# Shaping a nanobody for a xylose isomerase-like TIM barrel

Polar groups on a protein surface are already well served by water, so a binder that covers them has to offer good replacements. That was the problem posed by this site on a xylose isomerase-like TIM barrel domain-containing protein from Bacillota, where serines, glutamines, charged residues and loop backbone lay among aromatic and aliphatic side chains.

The target sequence: MAGKLHIPVLNMHLSQGVYFTLPHRRVYLFEEYLQQYLRSIRLFRDKCEKMVGTGDVRICVENSSGYTAFQRQALAILLESPVFGLTFDIGHNHCIGGRDEALILEHGDRLCHFHFHDALPGKDHLPLGTGEIDLQKYLRLASQTDSRIVLETKTIDGLRRSARWINASV

The starting binder, a nanobody of 118 residues: QVQLQESGGGLVQAGGSLRLSCAGSGRTFGINRMAWFRQAPGKEREFVSSIRVIDGDTVYRDSVKGRFTIARDNAANAVYLQMNSLKPEDTAVYYCAAKGEDSDYDYWGQGTQVTVSS

Predicted structure:
Amino acid sequence: MAGKLHIPVLNMHLSQGVYFTLPHRRVYLFEEYLQQYLRSIRLFRDKCEKMVGTGDVRICVENSSGYTAFQRQALAILLESPVFGLTFDIGHNHCIGGRDEALILEHGDRLCHFHFHDALPGKDHLPLGTGEIDLQKYLRLASQTDSRIVLETKTIDGLRRSARWINASV
Amino acid sequence: QVQLQESGGGLVQAGGSLRLSCAGSGRTFGINRMAWFRQAPGKEREFVSSIRVIDGDTVYRDSVKGRFTIARDNAANAVYLQMNSLKPEDTAVYYCAAKGEDSDYDYWGQGTQVTVSS
């Protein structure tokens, strides 16, 4: 049990790509060239698997501004390899109406960390207890999945307030 | 850099409708979401609604769900807010805003006044 807490974890986000505008429409590169994008994701996965080899390293994908349909396909490809896992950022999730939660919890056995910060609609990275997230729900989920909690705030005072909130809530 | 221009504000009776527009110009490369915020006198600015540019995914403040609709026109680089069943508490300056994929809302318009009379 203690050895698992020392496993290196690399955190990453999936990009939604770039777009350019034509006179009558906008073109999104990854959506327009989906098969090429997914092929690149498979190549990346295979390279990461080779690079990790028999090592004890996890590469965890964090939700950001909401998974798109093509990003969900990319995520499924990455998760075919045990080298890849998930990070659940509850503040990002709240700011997009909670829509990443069902997908992430479906893969709860692949969770590495919860990233905790409080949020209001359109504003995240708030000290715990100052927003509107049902934080007790996510504390229970983190316990049930035996996941680490990482506190994310933008200021030292916000971090201290968040640590006090967690300590008072045990 | 992105420049945002709101229009469509005005005075309307309670129960009425308004449609706000937000035209974006300049470099729009990398914009992930466009949003409407509002600020009533003496109150903090608050989120109203947002739409993701790539696929039209929407988020609404609970108090406006079912009354307001956000929509996009990617070809015109514009975002709209259709406001129906307006109430006096909807009175505010409405701001258009935009953010990148991993950033805060960094781009803001000048605002347009919406006044709902009883």
């Amino acid at each position: 049990m203690a050895g698992k807490l020392h496993i290196p974890v690399l955190n990453m986000h999936l990009s939604q790509g770039v777009y350019f505008t034509l006179p009558h429409r906008r073109v999104y590169l990854f959506e327009e060239y989906l098969q090429q994008y997914l092929r690149s994701i498979r190549l990346f996965r295979d390279k990461c698997e080779k690079m990790v080899g028999t090592g004890d390293v996890r590469i965890c994908v964090e939700n950001s501004s909401g998974y798109t349909a093509f990003q969900r396909q990319a995520l499924a490809i990455l998760l075919e390899s045990p080298v890849f896992g998930l990070t659940f950022d509850i503040g990002h999730n709240h700011c997009i109406g909670g829509r990443d939660e069902a997908l992430i919890l479906e893969h709860g056995d692949r969770l590495c960390h919860f990233h905790f910060h409080d949020a209001l609609p359109g504003k995240d990275h708030l000290p715990l207890g100052t927003g509107e997230i049902d934080l007790q729900k996510y504390l229970r989920l983190a316990s049930q999945t035996d996941s680490r909690i990482v506190l994310e705030t933008k200021t030292i005072d916000g971090l201290r307030r968040s640590a006090r909130w967690i300590n008072a809530s045990v | 850099q992105v420049q945002l221009q709101e229009s469509g504000g005005g005075l309307v009776q309670a129960g009425g409708s308004l449609r706000l527009s937000c035209a974006g110009s300049g470099r729009t490369f990398g914009i992930n979401r466009m949003a409407w915020f509002r600020q009533a006198p003496g109150k903090e600015r608050e989120f109203v609604s947002s739409i993701r540019v790539i696929d039209g995914d929407t988020v609404y403040r609970d108090s406006v769900k079912g009354r307001f609709t956000i929509a996009r026109d990617n070809a015109a680089n514009a975002v709209y807010l259709q406001m129906n069943s307006l109430k006096p508490e909807d009175t505010a300056v409405y701001y258009c805003a935009a953010k990148g994929e991993d950033s805060d809302y960094d781009y803001w318009g000048q605002g347009t006044q919406v006044t709902v009379s009883s």

Residues are numbered sequentially along each chain, without an antibody numbering scheme. Every structure and outcome here reflects a computed view of the interface, and none was measured in a lab.

At the start, the nanobody's first binding loop, CDR1, lay against target Q16, V18 and Y19. CDR2 reached from target R26, Y28 and F70 across the S65–G66 backbone to I96 and R99, while CDR3 met target S15, Q16, S64 and K154. A script chose the mutations and applied them to the best design so far, called the parent.

Design 1. With F29S and R33F in CDR1, predicted binding came out stronger than for the starting nanobody. Binder F29 had rested against target V18, whereas the small serine only grazed target Y19. Binder R33 had skimmed target S65 and I96, and the phenylalanine settled against S65. The loop also changed partners: the backbone of binder T28 and I31 now hydrogen-bonded to target R26, and binder I54 gained contact with target Q16, although some hydrogen bonds to target Y19 and Q16 were lost. Neither mutation could be credited alone, and both were carried forward.

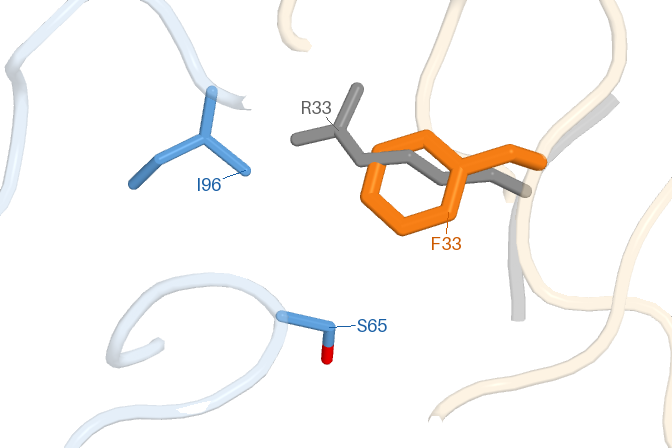
R33F beside target S65 and I96, with the old side chain in gray, the new one in orange and target residues in blue. Only one of the repeated predictions is pictured each time, with dashes for its possible hydrogen bonds; the text follows the consensus of the predictions, so the two can differ.

Design 2. The predicted consequence of G30M in CDR1 and D104Y in CDR3 was greatly weakened binding. In the parent, the G30 backbone hydrogen-bonded to target Y19, and D104 formed a salt bridge with target K154, despite the like charge of target D124 nearby. The variant could not be placed reliably on the target. Losing either glycine's flexibility or the negative charge might have been responsible.

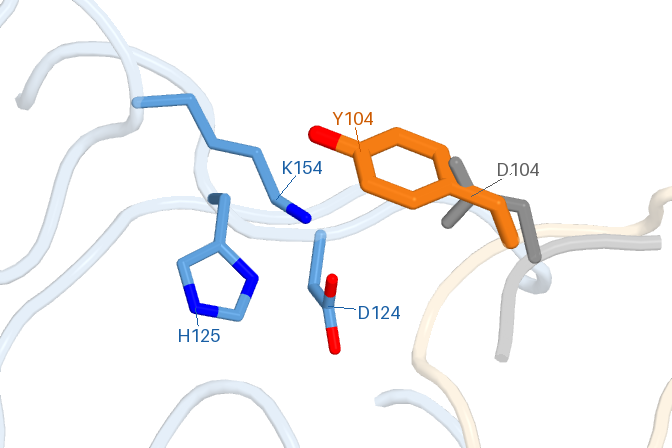
D104Y with target D124, H125 and K154.

Design 3. Within the binder, G30N and D104H sharply decreased predicted affinity. Again no dependable bound structure emerged. Both replacements were polar, but asparagine has less backbone freedom than glycine, and histidine cannot offer target K154 a negative charge. Polarity alone was apparently insufficient at one or both positions, and the parent stayed.

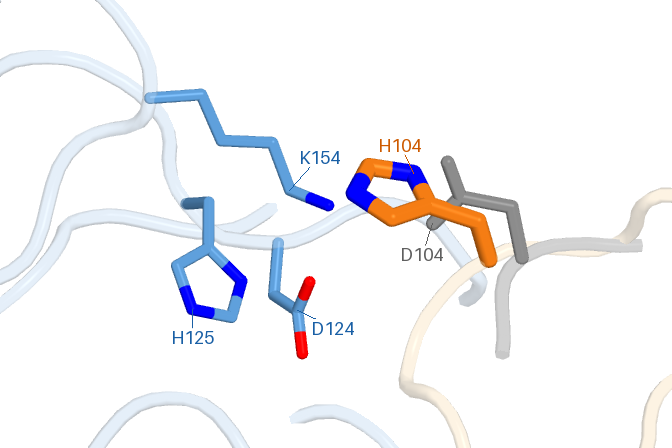
D104H with target D124, H125 and K154.

Design 4. With T28V and I31T in CDR1, modelled binding came out about equal to the parent's. Both positions hydrogen-bonded to target R26 through their backbone before and after, which probably explained why the side chains could change. New hydrogen bonds from binder N32 to target Q16 and S65, and from binder E101 to the target Q16 backbone, brought no clear benefit. The mutations were not kept.

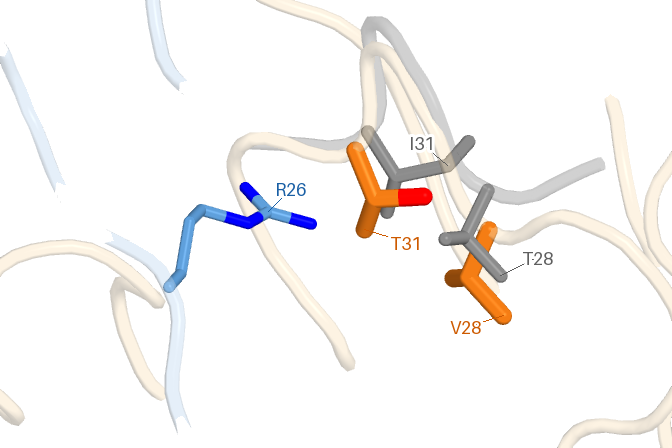
I31T and T28V near target R26.

Design 5. The computed consequence of N32D in CDR1 and D57E in CDR2 was strengthened binding. Binder N32 had only brushed target Q16, but aspartate, similar in shape and negatively charged, formed a salt bridge with target R26. The longer E57 preserved the salt bridge to target R99, and binder E101 gained packing against target Q16. The new charge pair was a plausible source of the gain, though neither mutation was tested alone. This design became the parent.

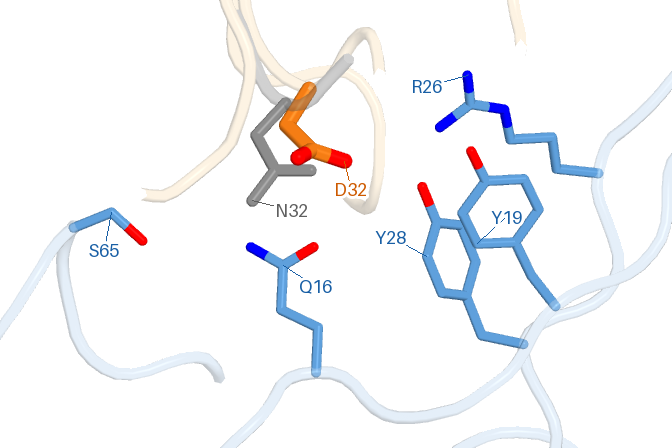
N32D among target Q16, Y19, R26, Y28 and S65.

Design 6. Introducing I31T in CDR1 and R52Y in CDR2 greatly decreased the binder's expected affinity. Binder R52 had lain against target G66 and hydrogen-bonded to the backbone of target S65 and G66, while the variant had no trustworthy placement. Since I31T had kept its backbone bond to target R26 and been tolerated in design 4, suspicion fell on R52Y. Arginine's flexible chain ends in several donors suited to backbone carbonyls, an arrangement that tyrosine cannot reproduce.

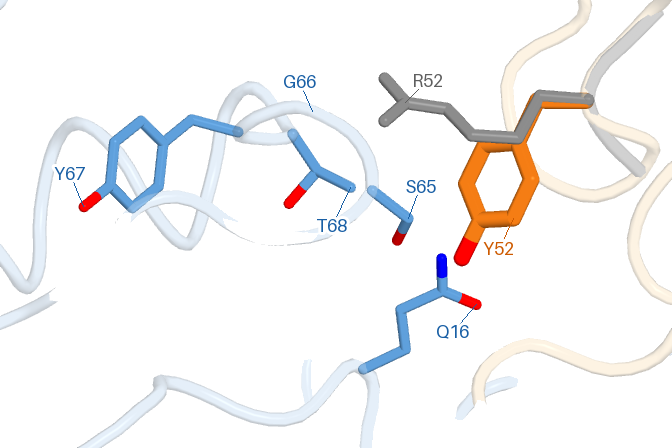
R52Y laid onto the parent's pose, with target Q16, S65, G66, Y67 and T68.

Design 7. With S29I in CDR1 and I54F in CDR2, predicted binding came out far weaker than for the parent. Binder position 29 remained at the fringe, near target Y19. Binder I54 had nestled among target Q16, Y28, T68 and F70, and phenylalanine exchanged the Q16 contact for target E31. The salt bridge from binder D32 to target R26 disappeared, as did the packing of binder E101 against target Q16. The larger ring may have displaced its neighbors, although S29I could also have disturbed CDR1.

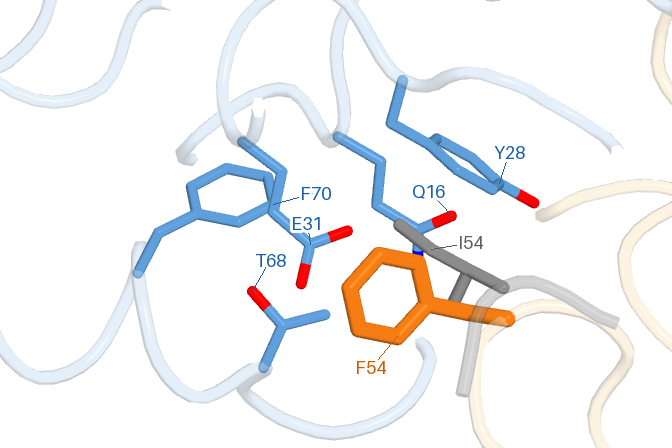
I54F among target Q16, Y28, E31, T68 and F70.

Design 8. The modelled consequence of G30T in CDR1 and T58A in CDR2 was much weaker binding. Alanine retained the backbone hydrogen bond from binder position 58 to target R99. Threonine at position 30 lost glycine's backbone bond to target Y19 and made only glancing contact with target R26. A new backbone bond from binder S29 to R26 did not compensate. The contacts pointed toward G30T, perhaps because a branched residue did not suit the loop's shape.

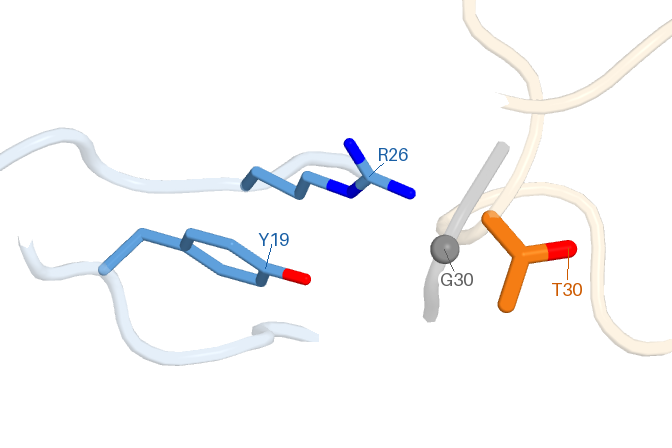
G30T near target Y19 and R26.

Design 9. Within the binder, F33M in CDR1 and D102S in CDR3 decreased predicted affinity. F33 had leaned on target S65 and D102 had lightly touched target S64, but neither replacement held a consistent contact. The salt bridge between binder D32 and target R26 was also lost, suggesting that the effects spread beyond the mutated side chains. The parent was retained.

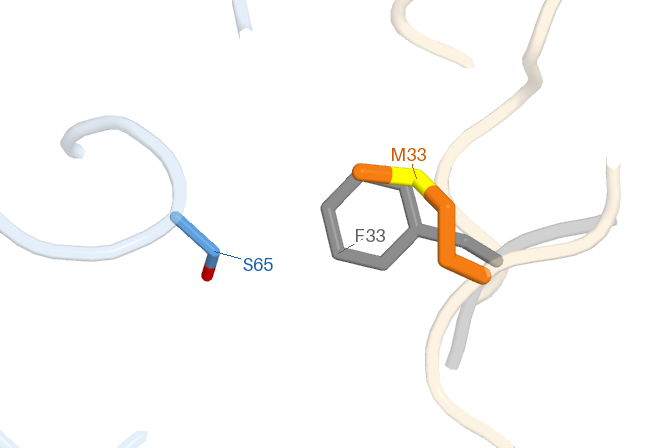
F33M beside target S65.

Design 10. With R52L in CDR2 and Y105L in CDR3, computed binding came out far weaker than for the parent. No convincing complex was found. Binder Y105 had made only marginal contact with target G122, so the likelier cause was R52L, whose hydrocarbon side chain could not hydrogen-bond to the backbone of target S65 and G66. A role for Y105 in supporting its own loop remained possible.

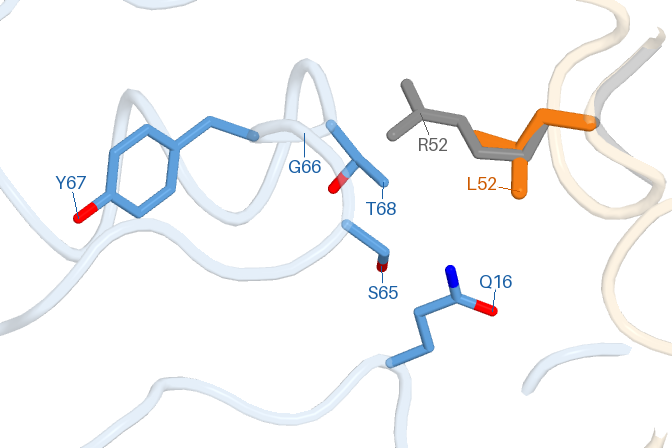
R52L laid onto the parent's pose, with target Q16, S65, G66, Y67 and T68.

Design 11. The expected consequence of G30S in CDR1 and I54F in CDR2 was greatly weakened binding. The variant's position on the target was too uncertain to read new contacts. In the parent, G30 bonded to target Y19 and I54 fitted against target Y28 and F70. Changes at each position had already accompanied large losses, so this design could not show whether a residue as small as serine was tolerable at position 30.

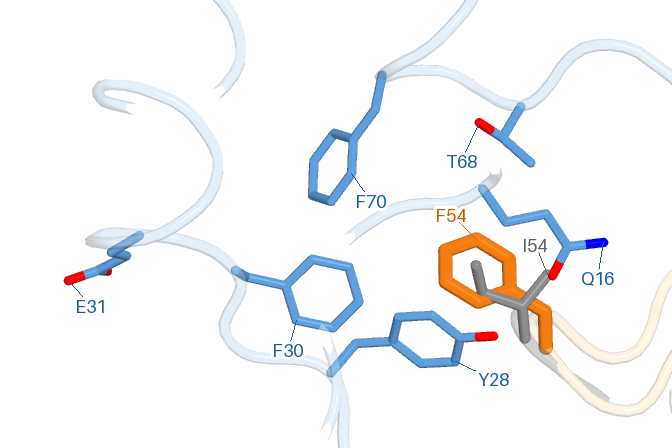
I54F with target Q16, Y28, F30, E31, T68 and F70.

Design 12. Within CDR3, D102Y and D104E left the binder's predicted affinity essentially unaltered. Tyrosine exchanged a faint contact with target S64 for a hydrogen bond to the backbone of target L14. Glutamate kept both the salt bridge to target K154 and the proximity to target D124. Alongside designs 2 and 3, this suggested that charge mattered more than length at position 104, although those designs had also changed G30. Neither mutation was carried forward.

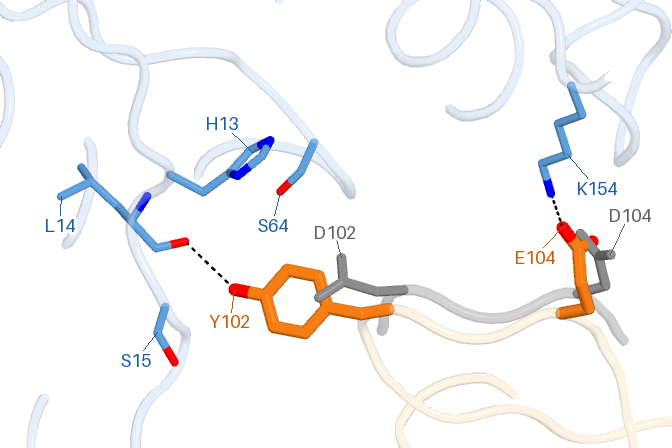
D102Y and D104E with target H13, L14, S15, S64 and K154.

Design 13. With F33P in CDR1 and R52Q in CDR2, modelled binding came out far weaker than for the parent. Both original residues had engaged the target loop around S65, and the variant found no reliable seat. Glutamine can donate hydrogen bonds but lacks arginine's reach and charge, while proline restricts the backbone and removes its amide hydrogen. Either could have disrupted this patch.

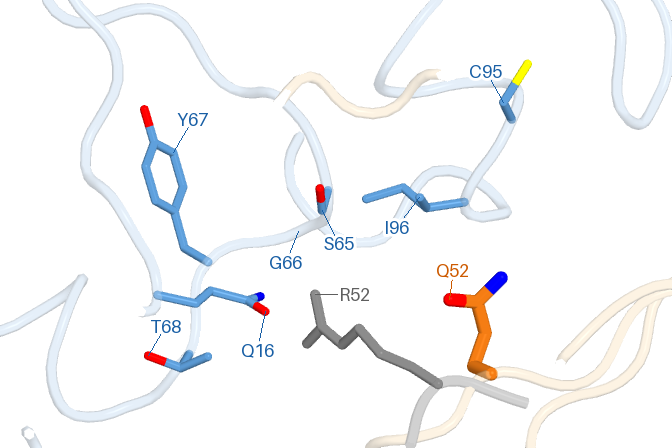
R52Q with target Q16, the S65–T68 stretch, C95 and I96.

Design 14. The predicted consequence of F33R in CDR1 and V53M in CDR2 was strengthened binding. The restored arginine hydrogen-bonded to the backbone of target S65, where phenylalanine had simply packed. Binder V53 had pressed against target R26, whereas methionine only skimmed target R26 and Y28. The backbone bonds of binder T28 and I31 moved from target R26 to Y19, and binder D32 traded its salt bridge for a hydrogen bond to target Q16. Arginine had made little contact here in the starting nanobody, so its value may have depended on its new neighbors. Both mutations were kept.

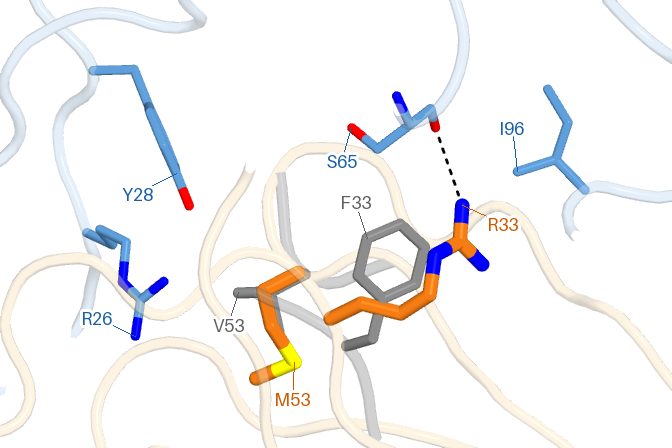
F33R and V53M with target R26, Y28, S65 and I96.

Design 15. Within CDR2, E57K and V59Y sharply decreased the binder's computed affinity. E57 had lain along target R99 and formed a salt bridge with it, while V59 had made hydrophobic contact with target I96. No credible bound arrangement remained. Lysine probably repelled the arginine, and tyrosine may have been too bulky, but the effects could not be separated.

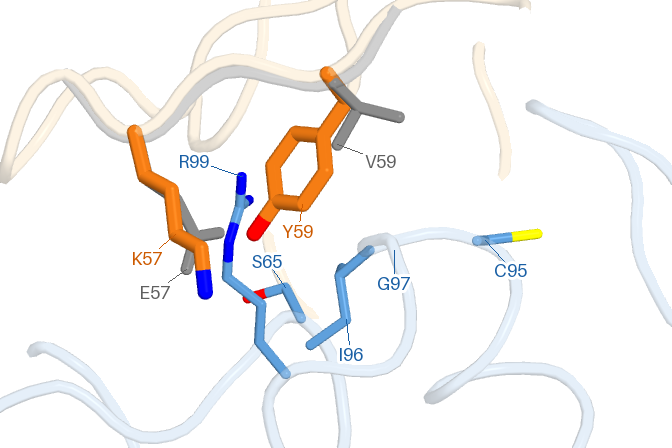
V59Y and E57K laid onto the parent's pose, with target S65, C95, I96, G97 and R99.

The best overall was design 14, which had a confidently modelled interface and was predicted to bind far better than the start. It carried F29S, N32D, V53M and D57E, with position 33 back at arginine.

Its sequence: QVQLQESGGGLVQAGGSLRLSCAGSGRTSGIDRMAWFRQAPGKEREFVSSIRMIDGETVYRDSVKGRFTIARDNAANAVYLQMNSLKPEDTAVYYCAAKGEDSDYDYWGQGTQVTVSS

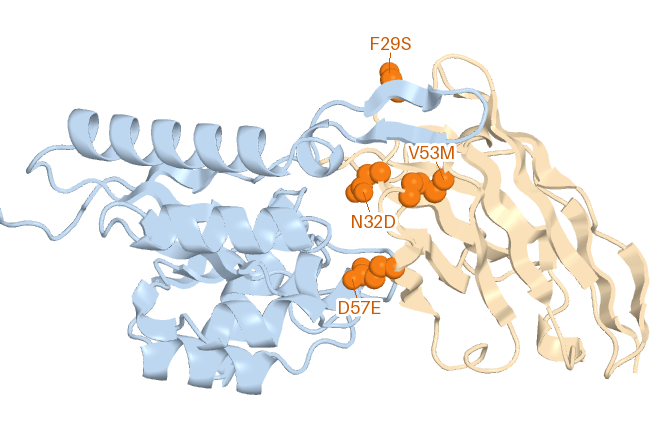
The final complex, with the target in pale blue, the binder in pale orange and the side chains that differ from the start as orange spheres.

Against this target, the predictions favored a binder that satisfied exposed backbone and paired with positive charges. Binder R52, joined in the final setting by R33, supplied donors to the target loop around S65. Acidic residues at binder positions 57 and 104 met target R99 and K154, while binder D32, E101 and D102 hydrogen-bonded within the patch of target S15, Q16, S64 and S65. CDR1 held target Y19 through its backbone, with glycine preferred at position 30 and more latitude at 28 and 31. Modest aliphatic side chains suited binder position 54, against target Y28 and F70, and position 59, against target I96. The framework added F47 against target P121 and G122, and N74, A75 and N77 along target H24 to R26.

The predictions argued most consistently against replacing binder R52 or G30, and also against an aromatic ring at 54 or the loss of the acid at 104. A positive charge at 57 combined with extra bulk at 59 was disfavored too. Because every mutation came with a partner, each of these preferences remained an inference.